# Reshaping a minibinder against adenosylcobinamide kinase

A helix-borne tyrosine, set among valines and leucines, marks this site on adenosylcobinamide kinase from Clostridia. The binder is a 64-residue miniprotein that lays two helices across that patch and its more polar surroundings. Every structure and effect described here is predicted, and none comes from measurement.

Target sequence: MIVLVTGGSGCGKSTWAEKLIQTLPEEQRVYIATMQVYDRESELRVERHRKQRADKGFRTVECEKDLAAAPIEDGSTVLLEDLVNMTANEMFDGGDPEQIVPSLRELAARCRNLVMVTNDLFSDGVDYSPSVKEYLHCLAEVNRQAAEMADCVVEVVYSIPVPVKGELPCV

Starting binder: MTEKEKEGKRYAEHLVKKRLGVPPEEVDVDVKVSEEGVSVKITGAKIPPDQIELLELTLNYELN

Co-folded model of the target and the binder:
Amino acid sequence: MIVLVTGGSGCGKSTWAEKLIQTLPEEQRVYIATMQVYDRESELRVERHRKQRADKGFRTVECEKDLAAAPIEDGSTVLLEDLVNMTANEMFDGGDPEQIVPSLRELAARCRNLVMVTNDLFSDGVDYSPSVKEYLHCLAEVNRQAAEMADCVVEVVYSIPVPVKGELPCV
Amino acid sequence: MTEKEKEGKRYAEHLVKKRLGVPPEEVDVDVKVSEEGVSVKITGAKIPPDQIELLELTLNYELN
């Protein structure tokens, strides 16, 4: 099963996505973290979060870029957090944004369940500069392709899950 | 300043340095945590306005 979870900042989408996975038949729960690790303080933060997620049955994989190289076992249930940050890392930190969608399709084919977290940043109607529009265009294409491959697309609004594609809950 | 505000400030300074080559002492990062969420404001004479806009957009998402 493939799920795309979207919503604005602070909407509760991460909490909802974790709860969804906890209702699924568990085996090999993997959390893919896309936030960069760059100093001792961020290493300590990552370890704290890794322990908290381990209490929920998740193994954490740090993957800023190049999702295809991430060490994910076939048949895993994966929470990918998130497409917004991964797209920024690929575009601006020496990656290849054209590989994002192919890598997501490969991961989806290998996973038992894949839950992807994202946001629709361009829906606010702000007239951004050309360089920001280039980023937003790339993110919009990634989000569109992720939604196409998903069985279920959920928007979380004020902690309320709203089905945009497919049915809630996935059981 | 809360731990979340400190972490957000360090992360923003990291990205400014990594992507733009501007050292932390030449940038002012203000991270506020409120009922509306986390907000990031970046000020720096050496940072192009469009790069500030991009960083603030992505950081305001990332920190929430």
């Amino acid at each position: 099963m493939i799920v795309l979870v979207t919503g604005g900042s602070g909407c509760g989408k991460s909490t909802w996505a974790e709860k969804l996975i906890q209702t699924l038949p568990e085996e090999q729960r993997v959390y893919i973290a896309t936030m960069q690790v760059y100093d001792r303080e961020s290493e300590l933060r990552v370890e704290r979060h890794r322990k908290q997620r381990a209490d929920k049955g998740f193994r954490t994989v740090e993957c800023e870029k190049d999702l295809a190289a991430a060490p994910i076992e076939d048949g895993s249930t994966v929470l990918l957090e998130d497409l917004v940050n991964m797209t920024a890392n690929e575009m601006f930190d020496g990656g290849d944004p054209e590989q994002i969608v192919p890598s997501l399709r490969e991961l989806a084919a290998r996973c038992r369940n894949l839950v992807m977290v994202t946001n629709d940043l361009f829906s606010d109607g702000v007239d951004y500069s050309p360089s920001v529009k280039e980023y937003l265009h790339c993110l919009a294409e990634v989000n569109r392709q992720a939604a196409e491959m998903a069985d279920c697309v959920v928007e979380v609004v004020y902690s309320i899950p709203v089905p945009v594609k497919g049915e809630l809950p996935c059981v | 300043m809360t731990e979340k505000e400190k972490e957000g400030k360090r992360y923003a300074e990291h990205l400014v340095k990594k992507r733009l080559g501007v050292p932390p002492e030449e940038v002012d990062v203000d991270v506020k945590v409120s009922e509306e969420g986390v907000s990031v404001k970046i000020t720096g004479a050496k940072i192009p306005p469009d790069q500030i806009e991009l960083l603030e957009l992505t950081l305001n998402y990332e920190l929430n």

The binder's first helix runs past target Q36, Y38 and D93, while its second faces target N85, Y128 and the tyrosine just mentioned, Y135. Each mutant is built from and compared with the reference, meaning the best design so far. All replacements are in the binder.

## R19->S

R19, in the first helix, rests against target F92 and forms a salt bridge with target D93. With R19->S installed, the design is predicted to be an inferior binder, so arginine stays. The mutant cannot be placed reliably on the target, but serine is presumably too short to reach F92 and has no charge to offer D93.

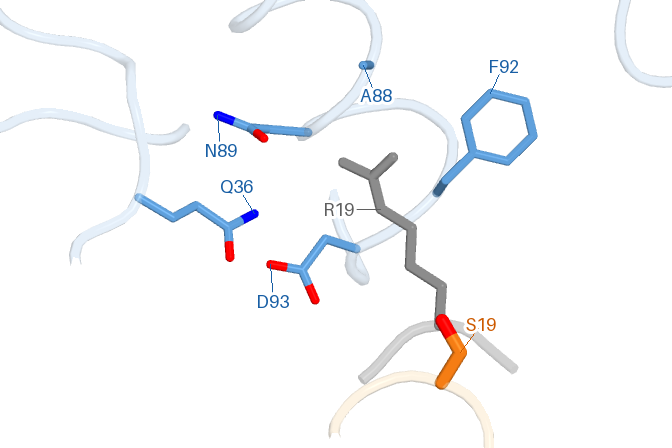
R19->S near target F92 and D93, with the old side chain gray, the new one orange and target residues blue. In every panel, a dashed line is a polar contact in that particular model; the text goes by what most predictions agree on, which may be fewer bonds.

## L57->F

L57, in the second helix, touches target L121, Y128 and L136. The L57->F replacement is expected to leave the binder better able to bind, and this mutant becomes the reference. F57 keeps target Y128 and L136 and trades L121 for V132 and Y135. The broader ring probably fills this hydrophobic patch more fully, although contacts elsewhere also change.

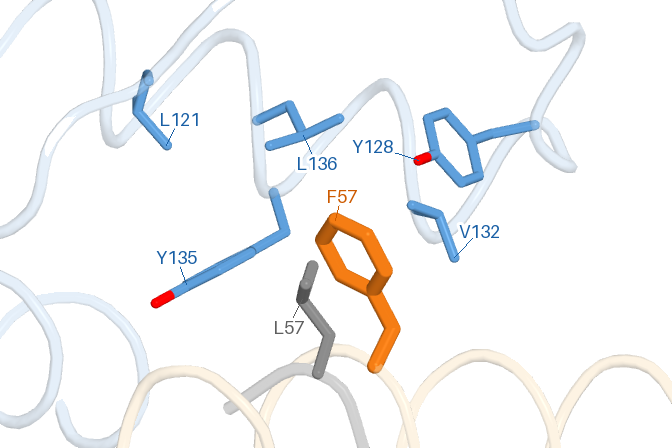
L57->F among target L121, Y128, V132, Y135 and L136.

## K18->Y

K18, in the first helix, hydrogen-bonds to target Q36 and lies against target D93. The predicted change in binding for K18->Y is a decrease, so lysine remains. Tyrosine still meets D93 but makes no bond to Q36, and binder Y11 loses its hold on Q36 too. A flexible amine seems better suited to this polar spot than a rigid ring.

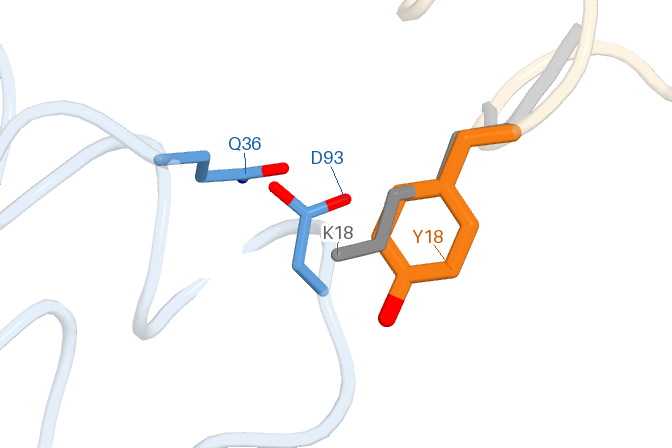
K18->Y beside target Q36 and D93.

## E7->F + K17->E + F57->L

In the first helix, E7 touches target R45 and K17 has no lasting partner, while F57 occupies the hydrophobic patch. Modelled binding by this triple mutant trails that of the reference, which stands. The binder shifts: F7 meets target M35 and R45, while L57 only grazes target Y128 and V132. Losing the ring at 57 is a plausible cause, but the three effects cannot be separated.

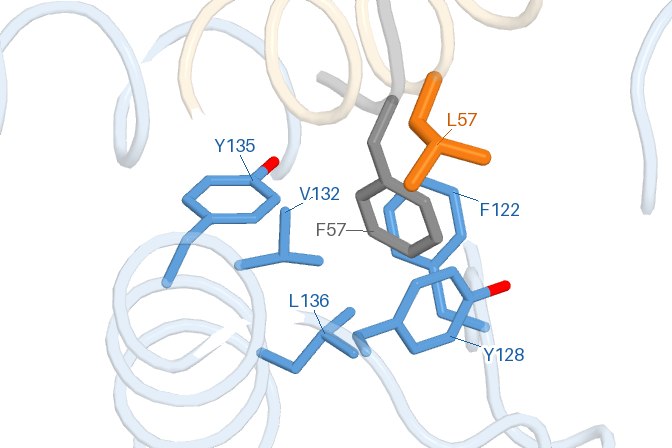
F57->L near target Y128, V132, Y135 and L136.

## E62->Q

E62, in the second helix, hydrogen-bonds to target N85 and touches target A88. By prediction, the E62->Q mutant should bind more avidly than the reference, and it takes over that role. Q62 keeps both contacts and also nestles against N85, while binder Y11 gives up its bond to N85. A neutral amide may be easier to shield from water here than a carboxylate.

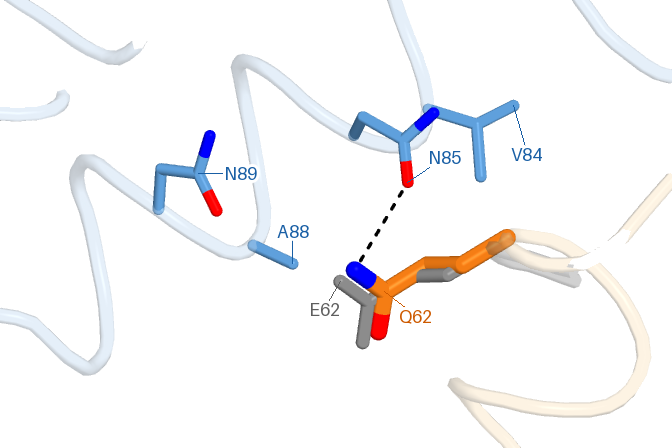
E62->Q beside target N85 and A88.

## R19->Q + Q62->Y + N64->Q

R19 engages target F92 and D93, Q62 meets target N85 and A88, and the terminal N64 hydrogen-bonds to target S9 and the G10 backbone. With all three replaced, the design is predicted to be a far inferior binder and is dropped. Q19 retains only F92, Y62 turns toward target M35 and Y38, and Q64 loses G10. Several broken polar links probably share the blame.

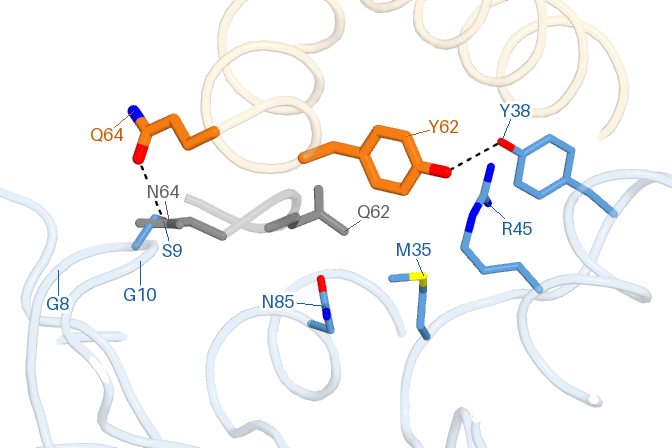
Q62->Y + N64->Q near target S9, G10, M35, Y38 and N85.

## E7->Q + Y11->V + L15->T

Along the first helix, E7 pairs with target R48, Y11 contacts target M35, Q36 and Y38, and L15 brushes target Q36 and D93. These replacements are expected to leave the binder much less able to bind, and none is kept. Q7 loses the salt bridge, V11 reaches only Y38, and T15 has no stable contact. Removing the tyrosine looks costly, though it is not tested alone.

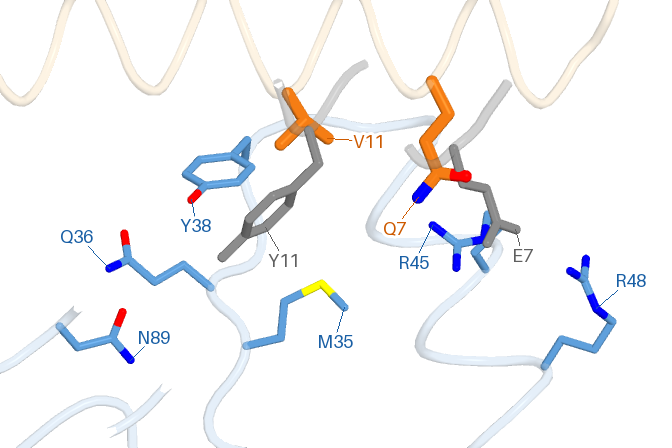
E7->Q + Y11->V near target M35, Q36, Y38, R45 and R48.

## T58->S + N60->S + Y61->L

In the second helix, T58 lies against target Y135, N60 skims target S9, and Y61 rests on target N119. The computed change in binding for this trio is an increase, making it the new reference. S58 keeps Y135, S60 has no regular partner, and L61 lightly touches target V84, N119, L121, Y135 and L139. Leucine may suit these largely nonpolar surroundings, but such faint contacts do not explain the gain, and no single replacement can claim it.

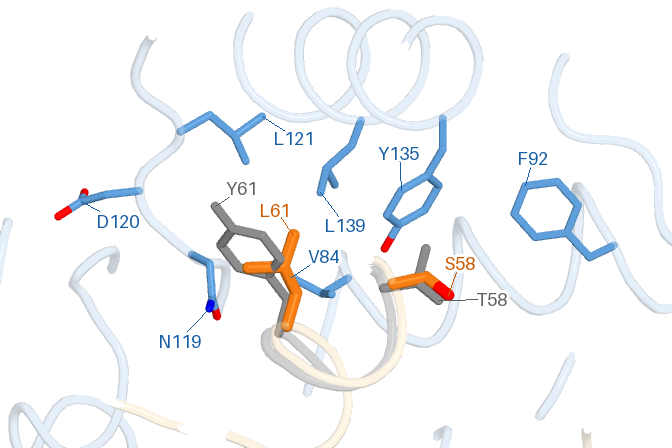
T58->S + Y61->L among target V84, N119, L121, Y135 and L139.

## S58->W

S58 touches only target Y135. Predicted binding by the S58->W mutant falls far behind that of the reference, so serine stays. Tryptophan adds contacts with target N85 and A88 and a hydrogen bond to Y135, yet binder Q62 loses A88 and binder Y11 loses target Q36. The bulky ring probably gains its contacts by displacing more useful ones.

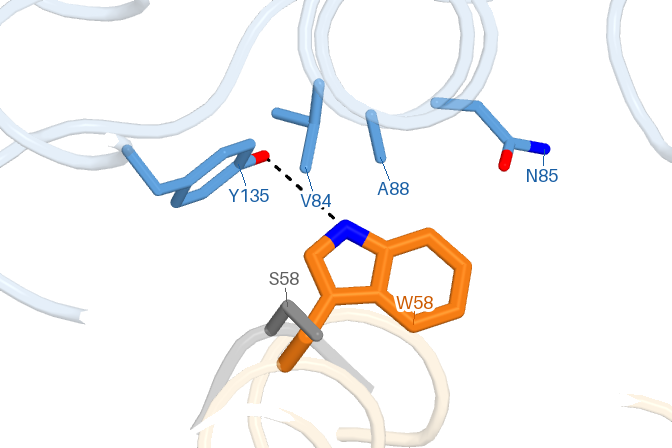
S58->W beside target N85, A88 and Y135.

## K18->E

K18 still bonds to target Q36 alongside target D93. The K18->E mutant is expected to bind less avidly than the reference and is set aside. Glutamate finds no lasting partner, plausibly because it cannot donate lysine's hydrogen bond and is repelled by D93.

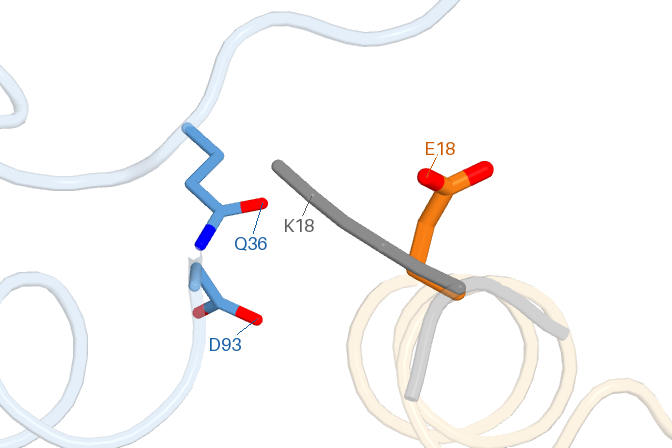
K18->E beside target Q36 and D93.

## Q62->Y

Q62 hydrogen-bonds to target N85 and leans on target A88. With Q62->Y installed alone, the design is predicted to be a much poorer binder, so glutamine remains. Y62 touches target M35, D82 and N85 but loses both the hydrogen bond and A88. The ring appears too large to reproduce the fit of glutamine or glutamate.

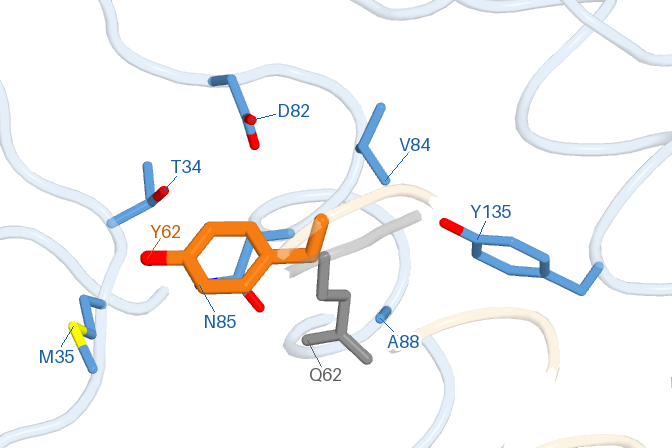
Q62->Y near target M35, D82, N85 and A88.

## L15->K

L15 makes only glancing contact with target Q36 and D93. The L15->K replacement is expected to leave the binder far less able to bind, and leucine is retained. K15 gains a hydrogen bond to Q36 and a salt bridge to D93, but binder Y11 loses Q36 and binder R19 no longer sits snugly against D93. The lysine seems to compete for partners that are already well served.

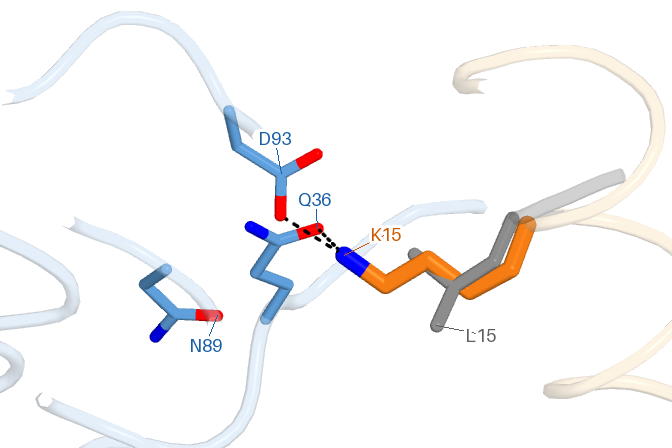
L15->K near target Q36, N89 and D93.

## L61->P

L61 sits loosely among target V84, N119, L121, Y135 and L139. The predicted change in binding for L61->P is a large decrease, leaving the reference unchanged. Proline settles against V84, N119 and L121, but neighbouring binder Q62 loses its bond to target N85. Lacking a backbone NH, proline may distort the end of the helix.

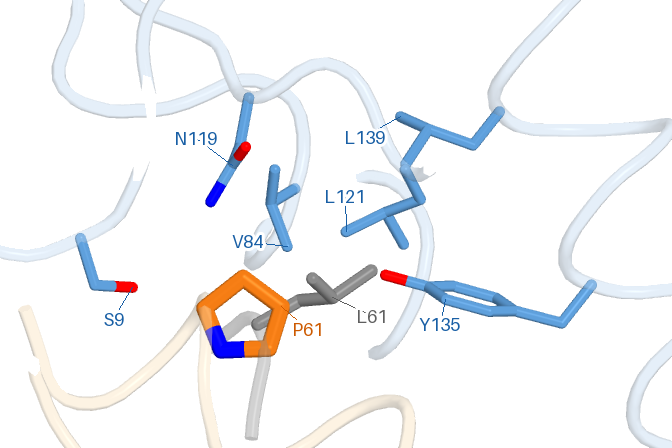
L61->P among target V84, N119 and L121.

## Q62->E

Q62 contacts target N85 and A88, and Q62->E restores the starting residue. Modelled binding by this mutant resembles that of the reference, which keeps glutamine. E62 makes the same contacts, and new hydrogen bonds appear elsewhere, including one from binder Y11 to N85. Glutamine's earlier advantage may therefore depend on its neighbours, since binder positions 58, 60 and 61 now differ.

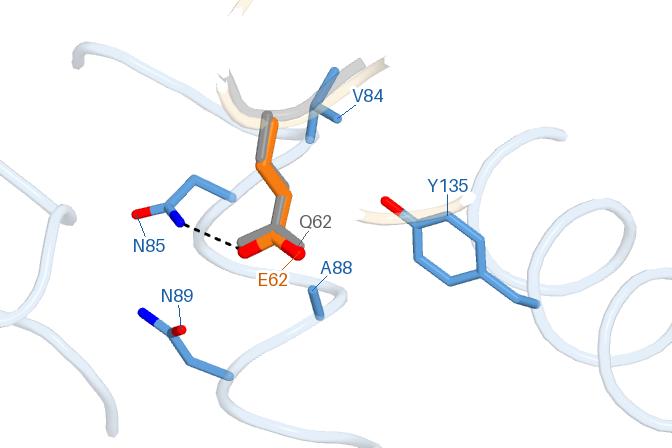
Q62->E beside target N85 and A88.

## S58->F

S58 presents a small side chain to target Y135. The S58->F mutant should, by computation, bind less avidly than the reference, and it is not carried forward. F58 spreads over target V84, N85, A88 and Y135, while binder Q62 loses its N85 bond and its A88 contact. Like tryptophan, this ring appears to crowd position 62.

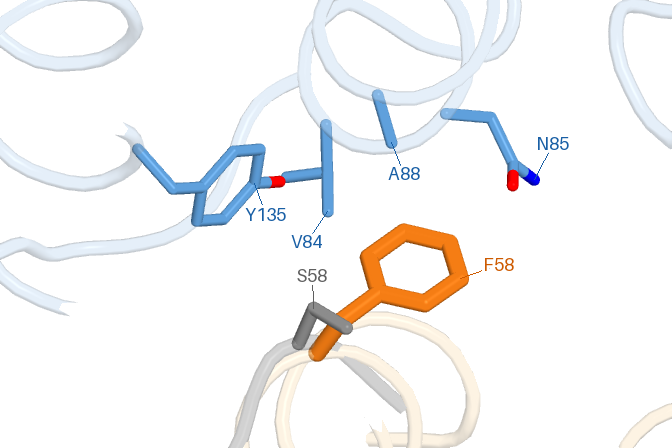
S58->F among target V84, N85, A88 and Y135.

## K18->L + R19->M + F57->L

K18 and R19 together engage target Q36, F92 and D93, while F57 covers the patch around target V132. With these three replacements installed, predicted binding is far inferior, and the reference stands. No dependable arrangement of the complex emerges, so new contacts cannot be read. The mutant probably weakens the footing of both helices at once.

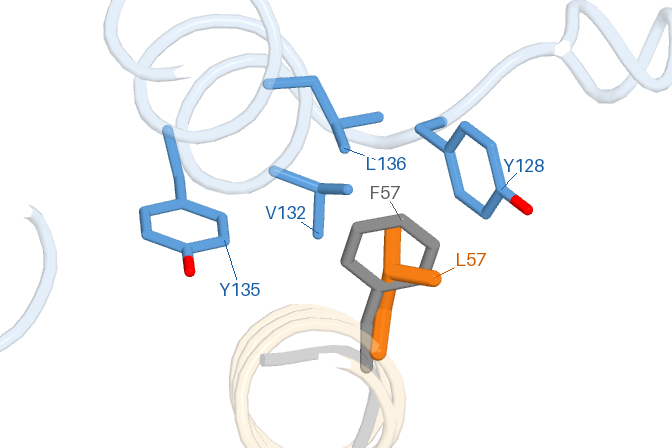
F57->L among target Y128, V132, Y135 and L136.

## L61->D

L61 lightly contacts the mostly nonpolar surface around target V84 and L121. The L61->D replacement is predicted to leave the binder much less able to bind, so leucine stays. D61 forms a salt bridge with target K13 and a hydrogen bond with target N119, but lies close to the negative target D82. Repulsion and the cost of burying a charge probably outweigh the new bonds.

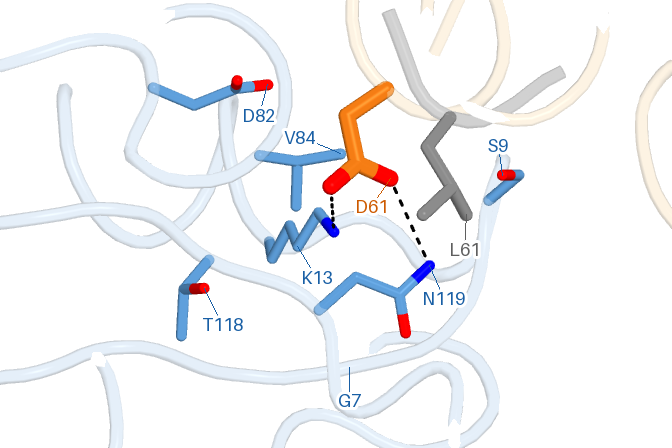
L61->D near target K13, D82, V84 and N119, with the old binder overlaid on the new pose.

## The resulting design

The best design carries L57->F + T58->S + N60->S + Y61->L + E62->Q. It is predicted to bind far better than the starting binder, and its interface is modelled with confidence.

Final binder: MTEKEKEGKRYAEHLVKKRLGVPPEEVDVDVKVSEEGVSVKITGAKIPPDQIELLEFSLSLQLN

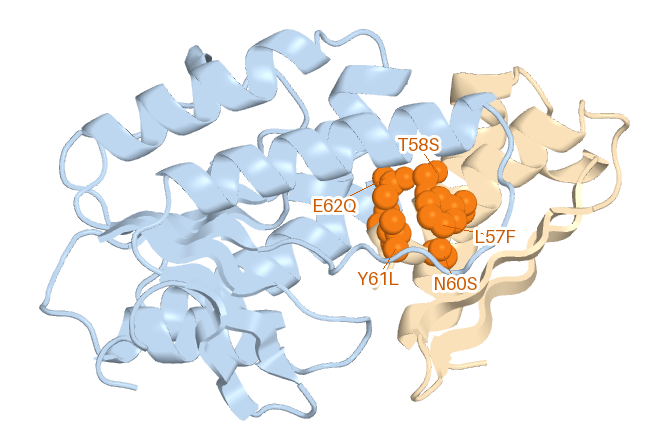
The whole final complex, with the target pale blue, the binder pale orange and side chains that differ from the start as orange spheres.

## What this target wants

On the binder's first helix, the predictions favor lysine at 18 for target Q36 and arginine at 19 for target F92 and D93. They also support tyrosine at 11 across target M35, Q36 and Y38, although that evidence comes from a combined mutant.

On the second helix, they favor phenylalanine at 57 against target Y128, V132, Y135 and L136, and glutamine at 62 to bond with target N85, with glutamate comparable in the final background. Between these, a small residue at 58 and leucine at 61 fare best.

They argue against aromatic rings at 18, 58 and 62, acids at 18 and 61, proline at 61 and lysine at 15. Several of these add contacts of their own while disturbing their neighbours, so judge each replacement by what the whole interface keeps.